Designing an antibody Fv against a STAS domain-containing protein

The surface covered by this antibody lies on a STAS domain-containing protein from Rhodospirillales. It comprises a strand and loop near the N-terminus, one face of the C-terminal helix, and the glycine-rich tail beyond that helix.

Target sequence: MQAAERTYPVDVPGVGHFVFRKRLIRDQIRIQAEAVRITGGPTDDPDLKDISLAMATLIVLIKEAPAGWNVEYLDPLDRDVSAELWKVFGALRVAEDRFRGGA

Starting design: VH: QVQLVQSGAEVKKPGASVKVSCETSGYTFTDYLISWVRQAPGHGLEWMGWIIPYSGNTNYAQKLQGRVTMTTDTSTSTAYMELRSLRSDDTAVYYCARDDISRFKFDYWGQGTLVTVSS VL: DIQMTQSPSSVSASVGDRVTITCRASQGIMFFLAWFQHKPGKAPKLLIYAADRLESGVPSRFSGSGSGTDFTLTISSLQPEDFATYYCQQVYSRTLTFGQGTRLEIK

The predicted pose of the binder on its target:
């Protein structure tokens, strides 16, 4: 029996509780494919690359999110969508750096 | 109920090594990281490094690289920090702390271990 | 490494005073900032995490604010037990650096 999938819970201030799955090599391939889907094709715009990669990463790696929270359908009425996206993505990256250790 | 209990004070000569233990209880040892922090007399807190008990992976402060080794024993829920080639400026109180990466905080600390390095 | 610079280095205050301590990071750290209280002979005590979240069991007179590079710890009405040294810590990068500390003394 394989060990349970490694996940890491993260409380994102002002957004809620997330559970992220451990990034595997196949997930990195899925993330790159998803980023190209989001932009409608390859792009050289560095700002568009950054945001599409952040969105794609969250689409692939989120296992659990707060009820109604979805990076593709964020409600802008009471939130700054850009700030919320980067806050959640930043929390994922900090958690990943801690899980990988000395890399 | 969470506790981190450290080994007792040590007196060492320059050039020796010290190994401080941190026995944990009241939580699932492999779900949290352990960081080590020290404070020399008259100085502030200095982060030394962390260890991930689940994987054994470590990350050390640059100034201690090559002199420090952090390990764990998951069967006893105990973390260890060994500092080698001791110098007088390694005199400090050494702390272990539980690193809750899901909340980005060091929430529980050991009581501290005084290590004195004198000729 | 990310350098954390606290101001002031020390402050003299009276019971009942409002005290503000600041912490500046050498680069953006978003909300990944904690505040600790440290008294001689005791382990450091977590006060604030994620820049503005009060740790369980910490009195509500303590508050944190800020994001990015500039952060503040405020004690709204100083109590006798609050005389201690205070540290900020960034937990954004792989190396988890502390500020140099701010010593809060009785006037």
């Amino acid at each position: 029996m394989q060990a349970a999938e490694r996940t890491y819970p993260v409380d994102v201030p002002g957004v809620g509780h997330f559970v992220f799955r451990k990034r595997l090599i196949r997930d990195q391939i899925r993330i790159q494919a998803e980023a190209v889907r989001i932009t409608g094709g390859p792009t050289d715009d560095p700002d568009l690359k950054d945001i599409s990669l952040a969105m794609a990463t969250l689409i692939v790696l989120i296992k659990e999110a707060p009820a109604g929270w979805n990076v593709e359908y964020l409600d802008p009425l009471d939130r700054d969508v850009s700030a919320e996206l980067w806050k959640v993505f930043g929390a994922l990256r900090v958690a990943e750096d801690r899980f990988r250790g000395g890399a | 109920q969470v506790q981190l209990v450290q080994s007792g004070a040590e007196v060492k000569k320059p050039g020796a090594s010290v190994k401080v233990s941190c026995e944990t209880s009241g939580y699932t040892f492999t779900d949290y990281l352990i960081s080590w922090v020290r404070q020399a007399p008259g100085h502030g807190l200095e982060w030394m490094g962390w260890i991930i008990p689940y994987s054994g992976n470590t990350n050390y402060a640059q100034k201690l690289q090559g002199r420090v080794t952090m390990t764990t024993d998951t069967s006893t829920s105990t973390a260890y920090m060994e500092l080698r080639s001791l110098r007088s400026d390694d005199t400090a109180v050494y702390y272990c702390a539980r690193d809750d990466i899901s909340r980005f905080k060091f929430d529980y600390w050991g009581q501290g271990t005084l290590v004195t390095v004198s000729s | 490494d990310i350098q954390m610079t606290q101001s002031p280095s020390s402050v003299s205050a009276s019971v009942g005073d409002r005290v503000t301590i600041t912490c500046r990071a050498s680069q953006g750290i978003m909300f990944f900032l904690a505040w600790f209280q440290h008294k001689p002979g005791k382990a450091p005590k977590l006060l604030i995490y994620a820049a503005d979240r009060l740790e369980s069991g910490v009195p509500s007179r303590f508050s944190g604010s800020g994001s990015g590079t500039d952060f503040t710890l405020t004690i709204s009405s100083l109590q006798p037990e609050d005389f201690a040294t205070y540290y900020c810590q960034q937990v954004y990068s792989r190396t988890l650096t502390f500020g140099q500390g701010t010593r809060l003394e009785i006037k």

All structures here are modeled, and every verdict on binding is a prediction drawn from them rather than a measurement. Numbering is sequential along each chain and follows no antibody scheme. Binder residues are labeled VH or VL, and unlabeled residues belong to the target. Each round makes substitutions in the baseline, the best design so far.

1. Seemingly, the predicted affinity of VH Thr58→Tyr + VH Ile101→Leu is about the same as the baseline's. In CDR-H2, the tyrosine keeps threonine's main-chain hydrogen bond to Gly102 and also rests against that residue. In CDR-H3, leucine covers Arg98 and Phe99 as isoleucine does, and reaches Ala95. VH Asn57 gains a hydrogen bond to the Phe99 backbone. These additions bring no clear benefit, so the starting design stays.

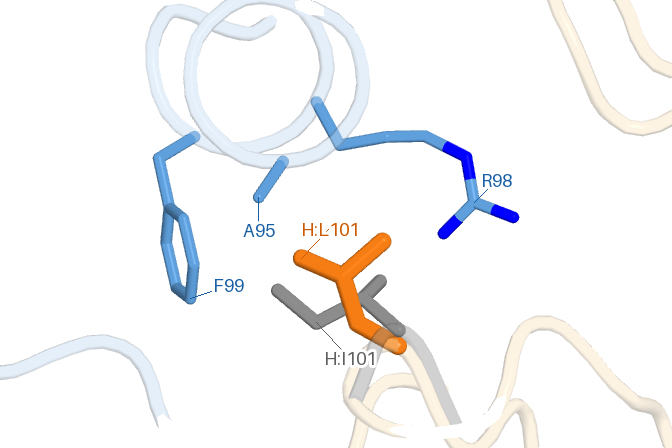
VH Ile101→Leu, with the old side chain gray, the new one orange, and target Ala95, Arg98 and Phe99 blue. The close-ups each come from a single predicted structure, whose polar contacts are dashed; the text counts only contacts that most of the models share.

2. In the event of VH Tyr54→Trp + VH Phe104→Leu, affinity is predicted to fall sharply. In the baseline, the tyrosine touches Arg6, and the phenylalanine spans strand and helix through Val10, Ala91 and Val94. Leucine may be too small for that nonpolar patch, but the variant cannot be placed reliably on the target, so its contacts are unknown. Neither substitution is kept.

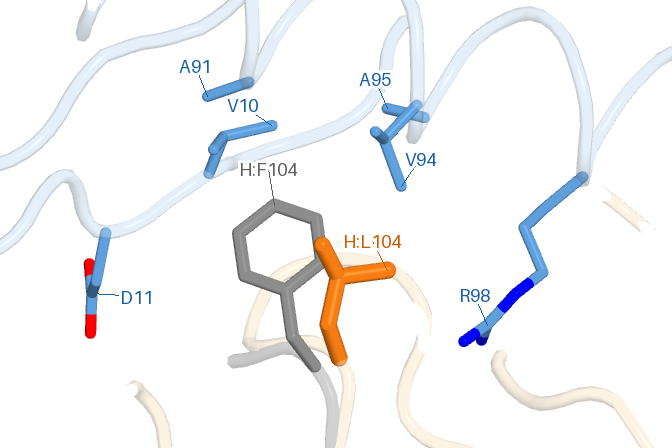
VH Phe104→Leu overlaid on the baseline pose, near Val10, Ala91 and Val94.

3. Computationally, the binder carrying VH Asp99→Gln + VH Ile101→Glu + VL Phe32→Ile + VL Ala50→Pro binds very unfavorably compared with the baseline and is dropped. No dependable complex emerges. Glutamine lacks the charge behind aspartate's salt bridge to Arg98, while glutamate puts a charge where isoleucine meets Phe99. The VL substitutions may also disturb packing on the helix and Pro13.

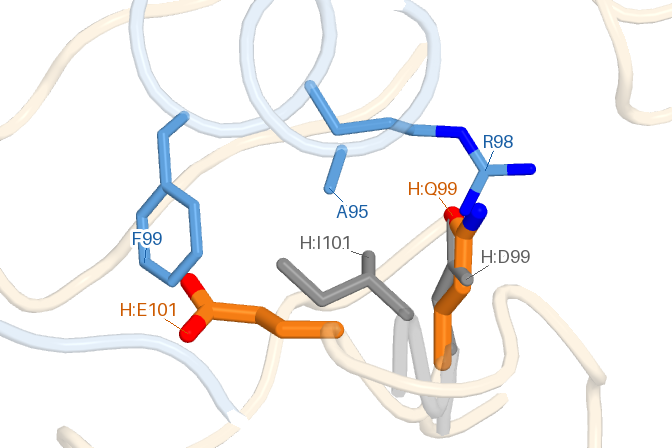
VH Ile101→Glu + VH Asp99→Gln laid onto the baseline pose, beside Ala95, Arg98 and Phe99.

4. As for VH Asn57→Asp + VL Phe31→Lys + VL Arg94→Tyr, this binder is modeled as binding much more loosely and is set aside. Its placement is uncertain. Originally, the asparagine hydrogen-bonds to the Arg100 backbone, the phenylalanine lies against Pro13 and Lys87, and the arginine bonds to the backbones of Asp97 and Gly101. Losing those bonds could hurt, as could putting lysine beside the positive Lys87.

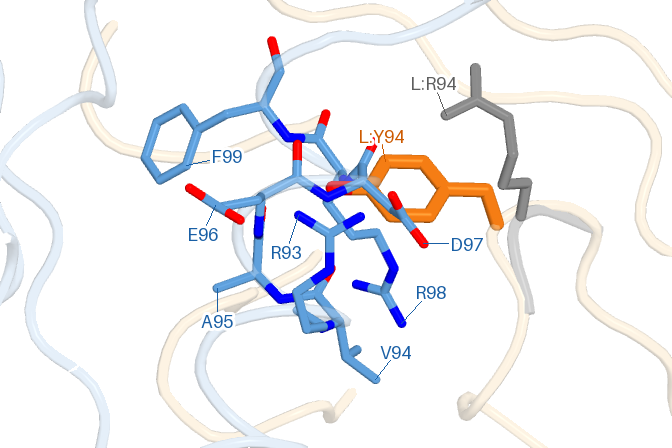
VL Arg94→Tyr superimposed on the baseline pose, along target residues Arg93 to Phe99.

5. For VH Thr58→Lys + VH Ser102→Thr + VH Phe104→Tyr, we'd expect far weaker binding, so the baseline stands. With no trustworthy model, we reason from the old contacts. VH Ser102 touches Pro9 and pairs its backbone with Asp11, a fit that a branched side chain might crowd. Tyrosine would bring a hydroxyl into the nonpolar patch around Val10. The main-chain bond from VH Thr58 to Gly102 should depend less on the side chain.

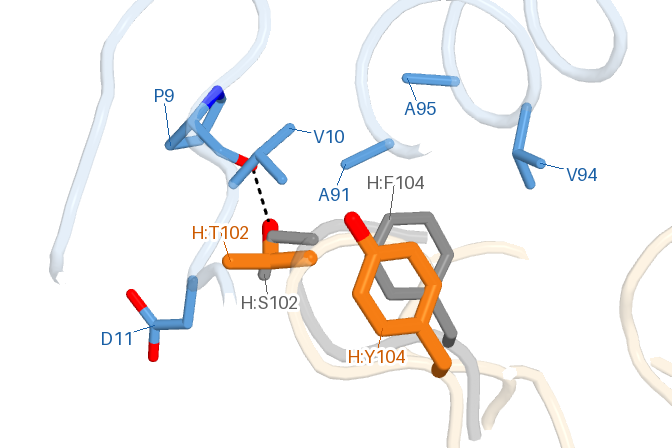
VH Phe104→Tyr + VH Ser102→Thr with Pro9, Val10, Asp11 and Val94.

6. Variant VH Tyr54→Gly + VH Thr58→Val + VH Ser102→Arg is predicted to be affinity-lowering and is not adopted. Its binding position is unresolved. Glycine removes the ring that meets Arg6, valine alters the residue paired with Gly102, and arginine may be too bulky where serine approaches Pro9 and Asp11.

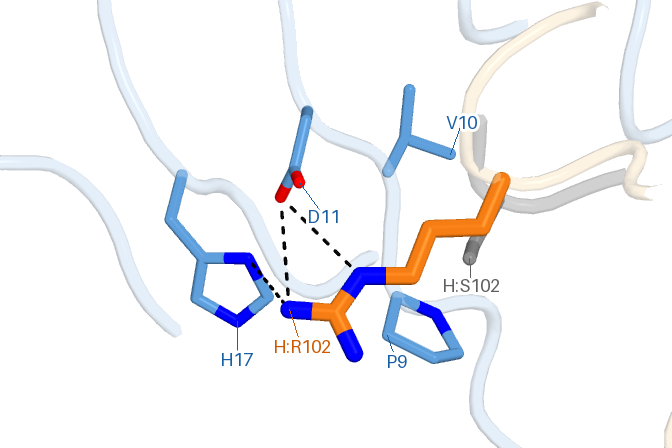
VH Ser102→Arg with Pro9, Val10, Asp11 and His17.

7. The computed affinity of VH Leu33→Thr + VH Asp99→Tyr + VL Phe32→His + VL Tyr92→Arg appears far lower than that of the baseline, which remains. Both original VH residues engage Arg98, by packing and by a salt bridge, and both VL rings cover Val94. No reliable pose is found, plausibly because Arg98 loses its countercharge while Val94 receives more polar neighbors.

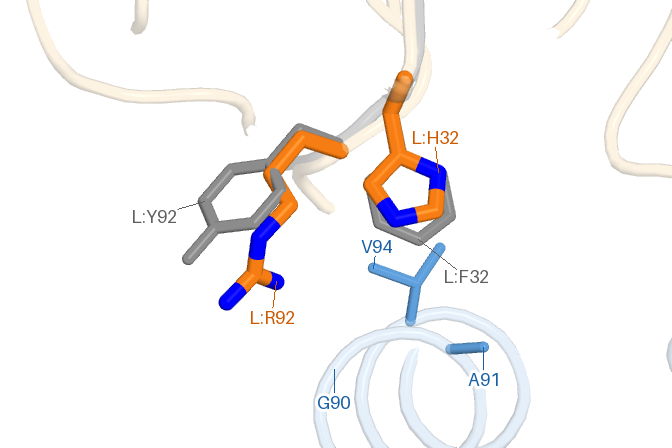
VL Phe32→His + VL Tyr92→Arg overlaid on the baseline pose, facing Gly90, Ala91 and Val94.

8. With VH Asp99→Glu + VL Phe31→Tyr, affinity is expected to increase greatly, and this variant becomes the baseline. Glutamate, one methylene longer, keeps the salt bridge and now also packs against Arg98. The CDR-L1 tyrosine retains the contacts with Pro13 and Lys87. Nearby, VH Phe104 trades Ala91 for Ala95, and Arg98 gains a hydrogen bond to the VL Ser93 backbone while losing touch with VL Leu96. A better-seated Arg98 is a reasonable explanation, although neither substitution is tested alone.

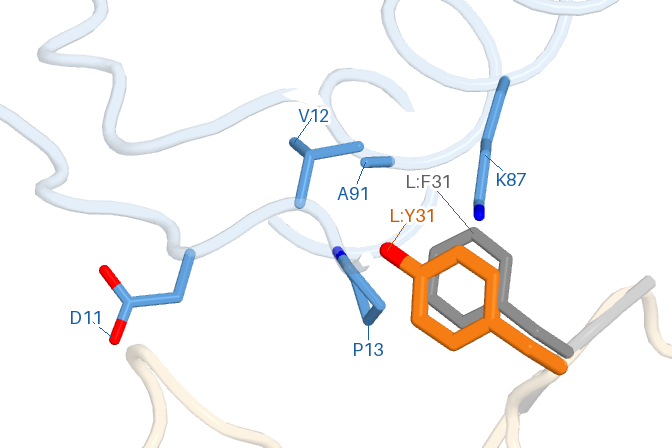
VL Phe31→Tyr with Val12, Pro13, Lys87 and Ala91.

9. In the calculations, VH Tyr54→Trp + VL Phe32→Tyr binds much less favorably than the baseline and is discarded. The model settles on no clear arrangement. In the baseline, VH Tyr54 hydrogen-bonds to Arg6 and touches Phe99, and VL Phe32 lies on Ala91 and Val94. Tryptophan may not reproduce the first fit, and the two nonpolar helix side chains offer a new hydroxyl no partner.

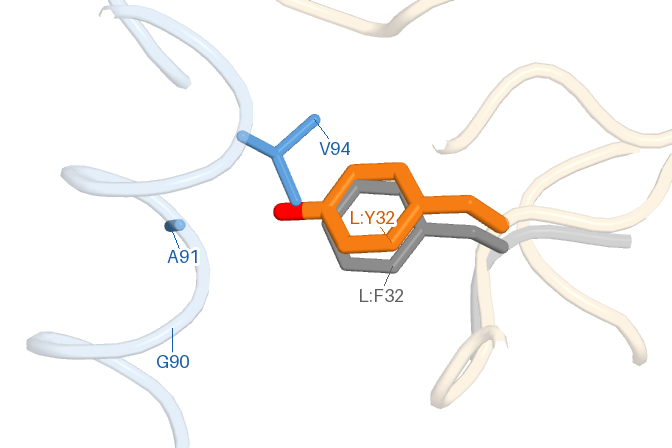
VL Phe32→Tyr beside Gly90, Ala91 and Val94.

10. Regarding VH Phe104→Val + VL Arg53→His + VL Val91→Gln + VL Ser93→Trp, the prediction is much looser binding, and none is retained. Valine holds Val94 but loses Val10 and Ala95. Histidine still meets Pro13, and glutamine preserves the backbone bond to Arg98. Tryptophan exchanges serine's bond to Arg98 for packing on Asp97. VL Arg94 gains a salt bridge and a backbone hydrogen bond to Asp97, and VL Leu96 regains Arg98. These gains may be outweighed by an underfilled patch between strand and helix.

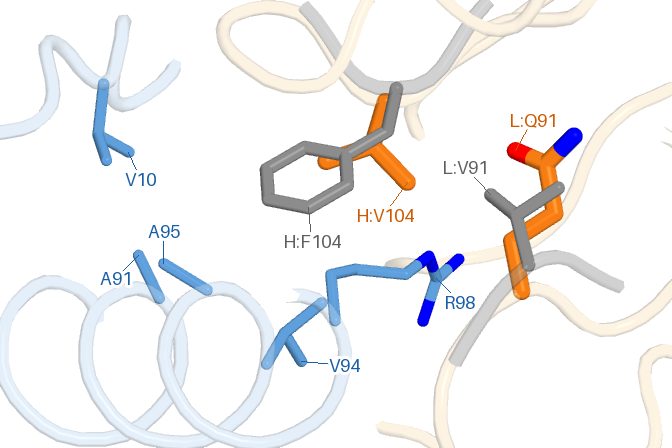
VH Phe104→Val + VL Val91→Gln with Val10, Val94, Ala95 and Arg98.

11. For VH Ile101→Trp + VL Tyr31→Phe + VL Phe32→Ser, we'd expect binding far weaker than the baseline's, so nothing changes. The new contacts cannot be assigned. Phenylalanine at VL position 31 already fits Pro13 and Lys87 in the starting design. Suspicion therefore falls more on tryptophan crowding Arg98 and Phe99, or on serine uncovering Ala91 and Val94.

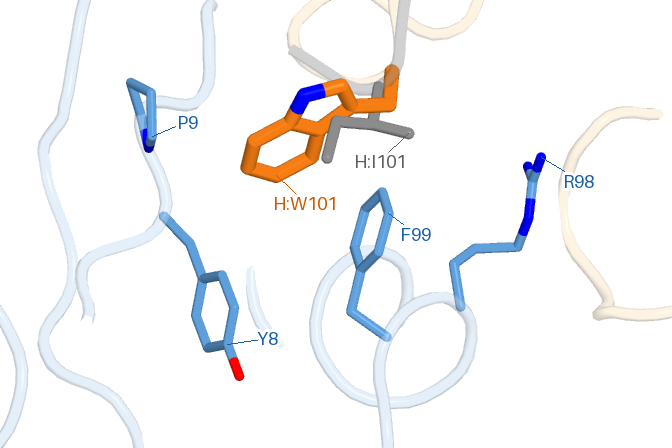
VH Ile101→Trp with Tyr8, Pro9, Arg98 and Phe99.

12. Variant VH Glu99→Asp + VL Val91→Asp is computed to be strongly affinity-lowering and is rejected. It has no credible pose. Both original residues hold Arg98, the glutamate through its side chain and the valine through its backbone. Shortening the glutamate may undo some earlier gain, but the starting design docks with aspartate there. The new, possibly buried VL charge is thus the likelier cause of the lost pose.

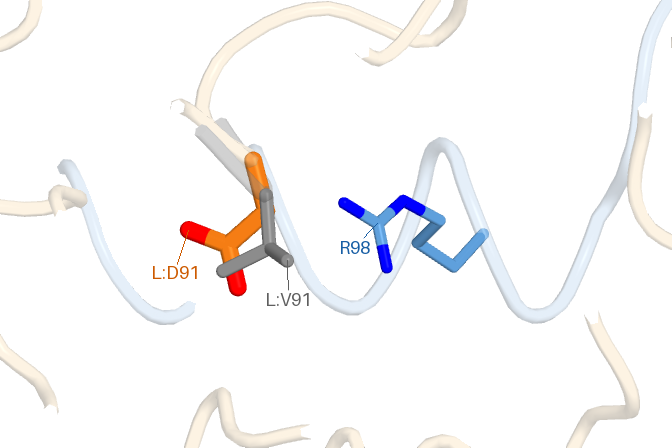
VL Val91→Asp next to Arg98.

13. The modeled affinity of VH Leu33→Glu + VH Ser102→Asp + VL Tyr31→Ile seems much lower, and the baseline holds. The complex is too uncertain to read. Aspartate may be repelled by Asp11, whose backbone pairs with the original serine. Glutamate replaces a nonpolar contact with Arg98, and isoleucine removes the ring lying against Pro13 and Lys87.

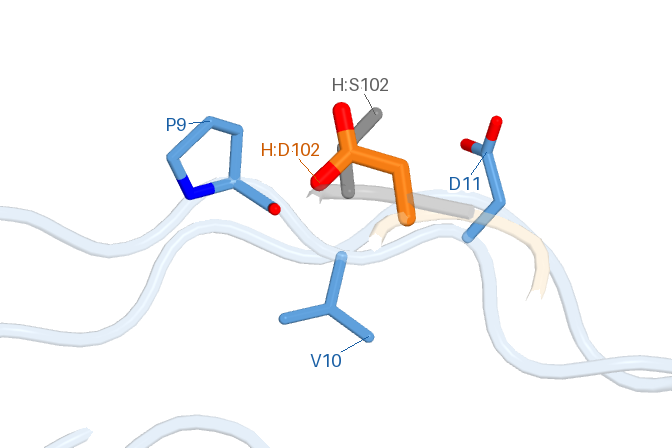
VH Ser102→Asp alongside Pro9, Val10 and Asp11.

14. Given VH Ile52→Asn + VL Ser93→Gly + VL Arg94→Leu, affinity is predicted to increase, and all three enter the baseline. Asparagine keeps isoleucine's contact with Phe99 and adds a hydrogen bond to the Arg98 backbone. An amide probably suits this spot because carbonyls at the end of a helix often lack partners. In CDR-L3, glycine gives up serine's bond and only grazes Arg98, while leucine stays against Asp97 without arginine's bond to Gly101. VL Leu96 returns to Arg98. A design can evidently improve while shedding some hydrogen bonds.

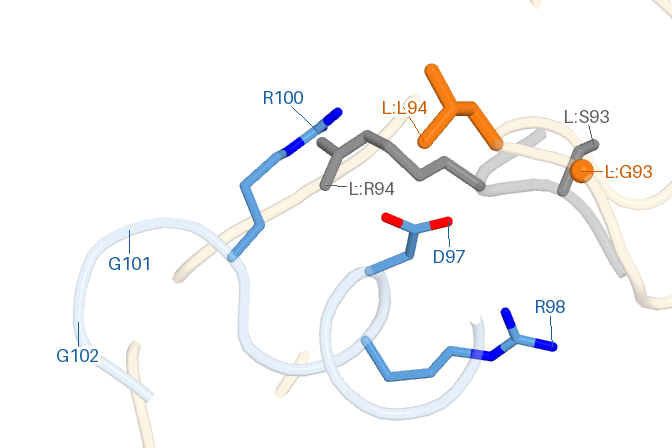
VL Arg94→Leu + VL Ser93→Gly with Asp97, Arg98 and Gly101.

15. Computationally, VH Asn52→Leu + VL Tyr31→Trp + VL Phe32→Trp compares very unfavorably with the baseline and goes no further. No convincing docking results. Leucine cannot make asparagine's side-chain bond to the Arg98 backbone. Adjacent tryptophans may also overfill the space where smaller rings meet Pro13, Lys87, Ala91 and Val94.

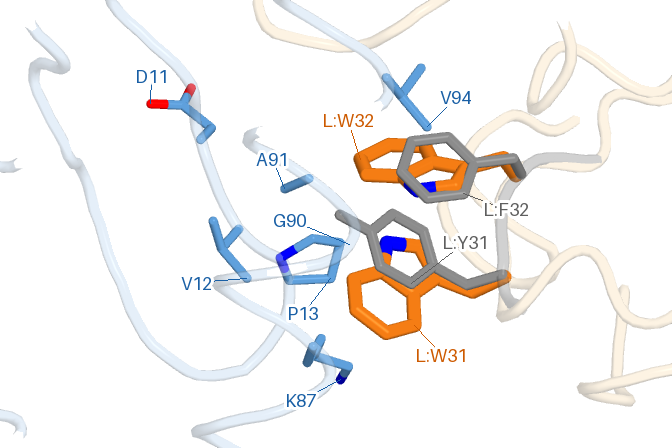
VL Tyr31→Trp + VL Phe32→Trp laid onto the baseline pose, near Pro13, Lys87, Ala91 and Val94.

16. As for VL Met30→Trp + VL Val91→Gln + VL Tyr92→Trp, this binder is predicted to hold much more loosely, leaving the baseline in place. VL Trp30 meets Trp86 instead of Lys87 and Gly90, and glutamine keeps the backbone bond to Arg98. VL Trp92 extends from Val94 to Gly90 and Arg93, and neighboring rings add helix contacts. However, VH Glu99 and VH Phe104 both lose packing on Arg98, and the latter shifts from Ala95 to Ala91. Broader coverage apparently cannot repay a poorer fit at the center.

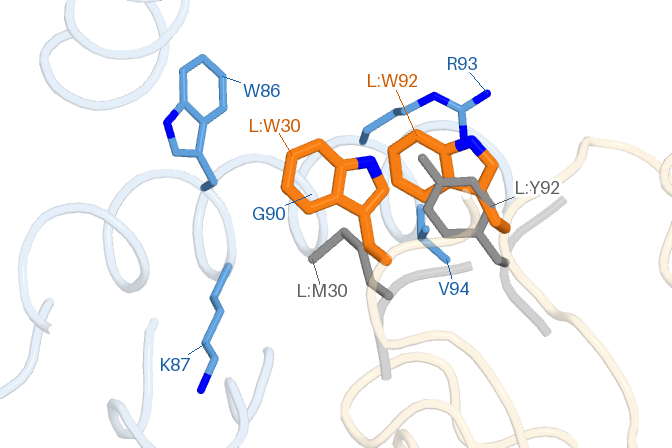
VL Tyr92→Trp + VL Met30→Trp with Trp86, Lys87, Gly90, Arg93 and Val94.

17. For VH Glu99→Ile + VH Arg103→Ser + VH Phe104→Tyr + VL Tyr92→Ile, we'd expect much weaker binding, and the baseline is kept. The substitutions remove the charges that pair with Arg98 and Asp11 and alter both of these aromatic contacts with Val94. Any of those changes could matter, and there is no reliable structure to help separate them.

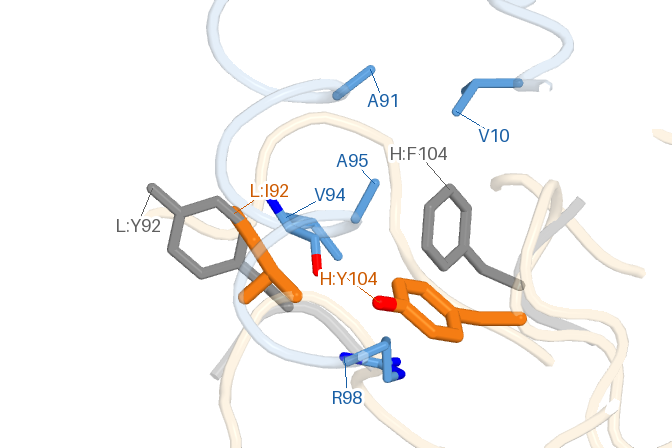
VH Phe104→Tyr + VL Tyr92→Ile superimposed on the baseline pose, near Val10, Val94 and Arg98.

18. Variant VH Ser55→Met + VH Thr58→Tyr + VH Ile101→Leu + VL Met30→Ile is predicted to be affinity-enhancing and is carried forward. The baseline's serine and threonine make no consistent target contact, whereas methionine reaches Phe99 and tyrosine lies against Ala103, pairing backbones with it. Leucine retains Arg98 and Phe99, and VL Ile30 keeps Lys87 while swapping Gly90 for Trp86. VH Asn57 bonds to the backbones of Arg98 and Gly101 instead of Arg100, VH Ser102 bonds to that of Pro9, and VH Phe104 leaves Arg98. Since the tyrosine and leucine together are about neutral in round 1, the gain may reflect the other two substitutions or the changed surroundings.

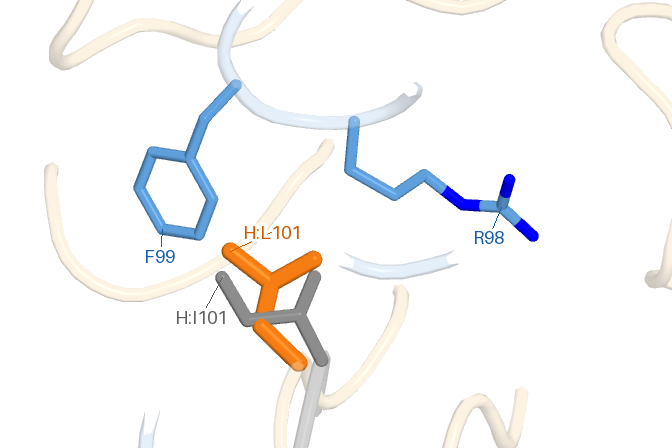
VH Ile101→Leu against Arg98 and Phe99.

The best design overall comes from round 18 and is predicted to bind far more strongly than the start, with a confidently modeled interface. Its VH carries Ile52→Asn + Ser55→Met + Thr58→Tyr + Asp99→Glu + Ile101→Leu, and its VL carries Met30→Ile + Phe31→Tyr + Ser93→Gly + Arg94→Leu.

Final design: VH: QVQLVQSGAEVKKPGASVKVSCETSGYTFTDYLISWVRQAPGHGLEWMGWINPYMGNYNYAQKLQGRVTMTTDTSTSTAYMELRSLRSDDTAVYYCAREDLSRFKFDYWGQGTLVTVSS VL: DIQMTQSPSSVSASVGDRVTITCRASQGIIYFLAWFQHKPGKAPKLLIYAADRLESGVPSRFSGSGSGTDFTLTISSLQPEDFATYYCQQVYGLTLTFGQGTRLEIK

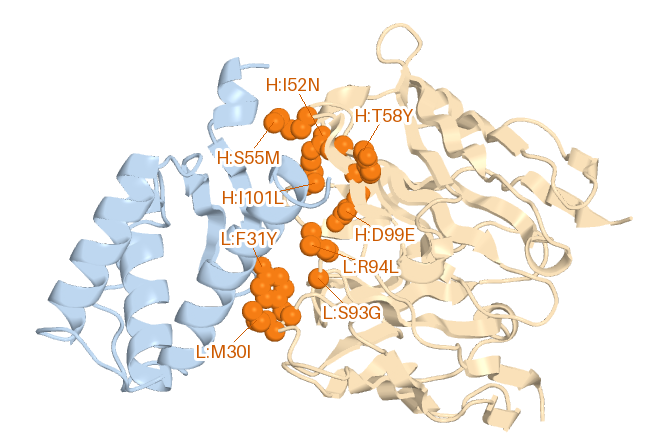
The final complex, with the target pale blue, the binder pale orange, and side chains that differ from the start as orange spheres.

What does this target want from a binder? Every round combines substitutions, so preferences at single positions are inferences. Above all, the predictions favor enclosing Arg98. VH Glu99 supplies the countercharge, the VL Val91 backbone accepts a hydrogen bond, and VH Leu33, VH Trp50, VH Leu101 and VL Leu96 provide nonpolar walls.

They also favor rings of the existing size on the nonpolar surface around Val94: phenylalanine at VH 104 and VL 32, and tyrosine at VL 92, with VL Tyr31 spanning Pro13 and Lys87. Along the strand, they favor the small VH Ser102 and the positive VH Arg103 opposite Asp11. The helix end and tail appear more accommodating, suiting amides at VH 52 and 57 for backbone hydrogen bonds, with packing from VH Met55, VH Tyr58 and VL Leu94.

The predictions disfavor designs that remove the acid at VH 99, resize or add polarity to VH Phe104 or VL Phe32, enlarge VH Ser102, or put polar side chains at VH 33 or VL 91. Extra contacts at the rim seem worthwhile only while the fit around Arg98 and Val94 is preserved.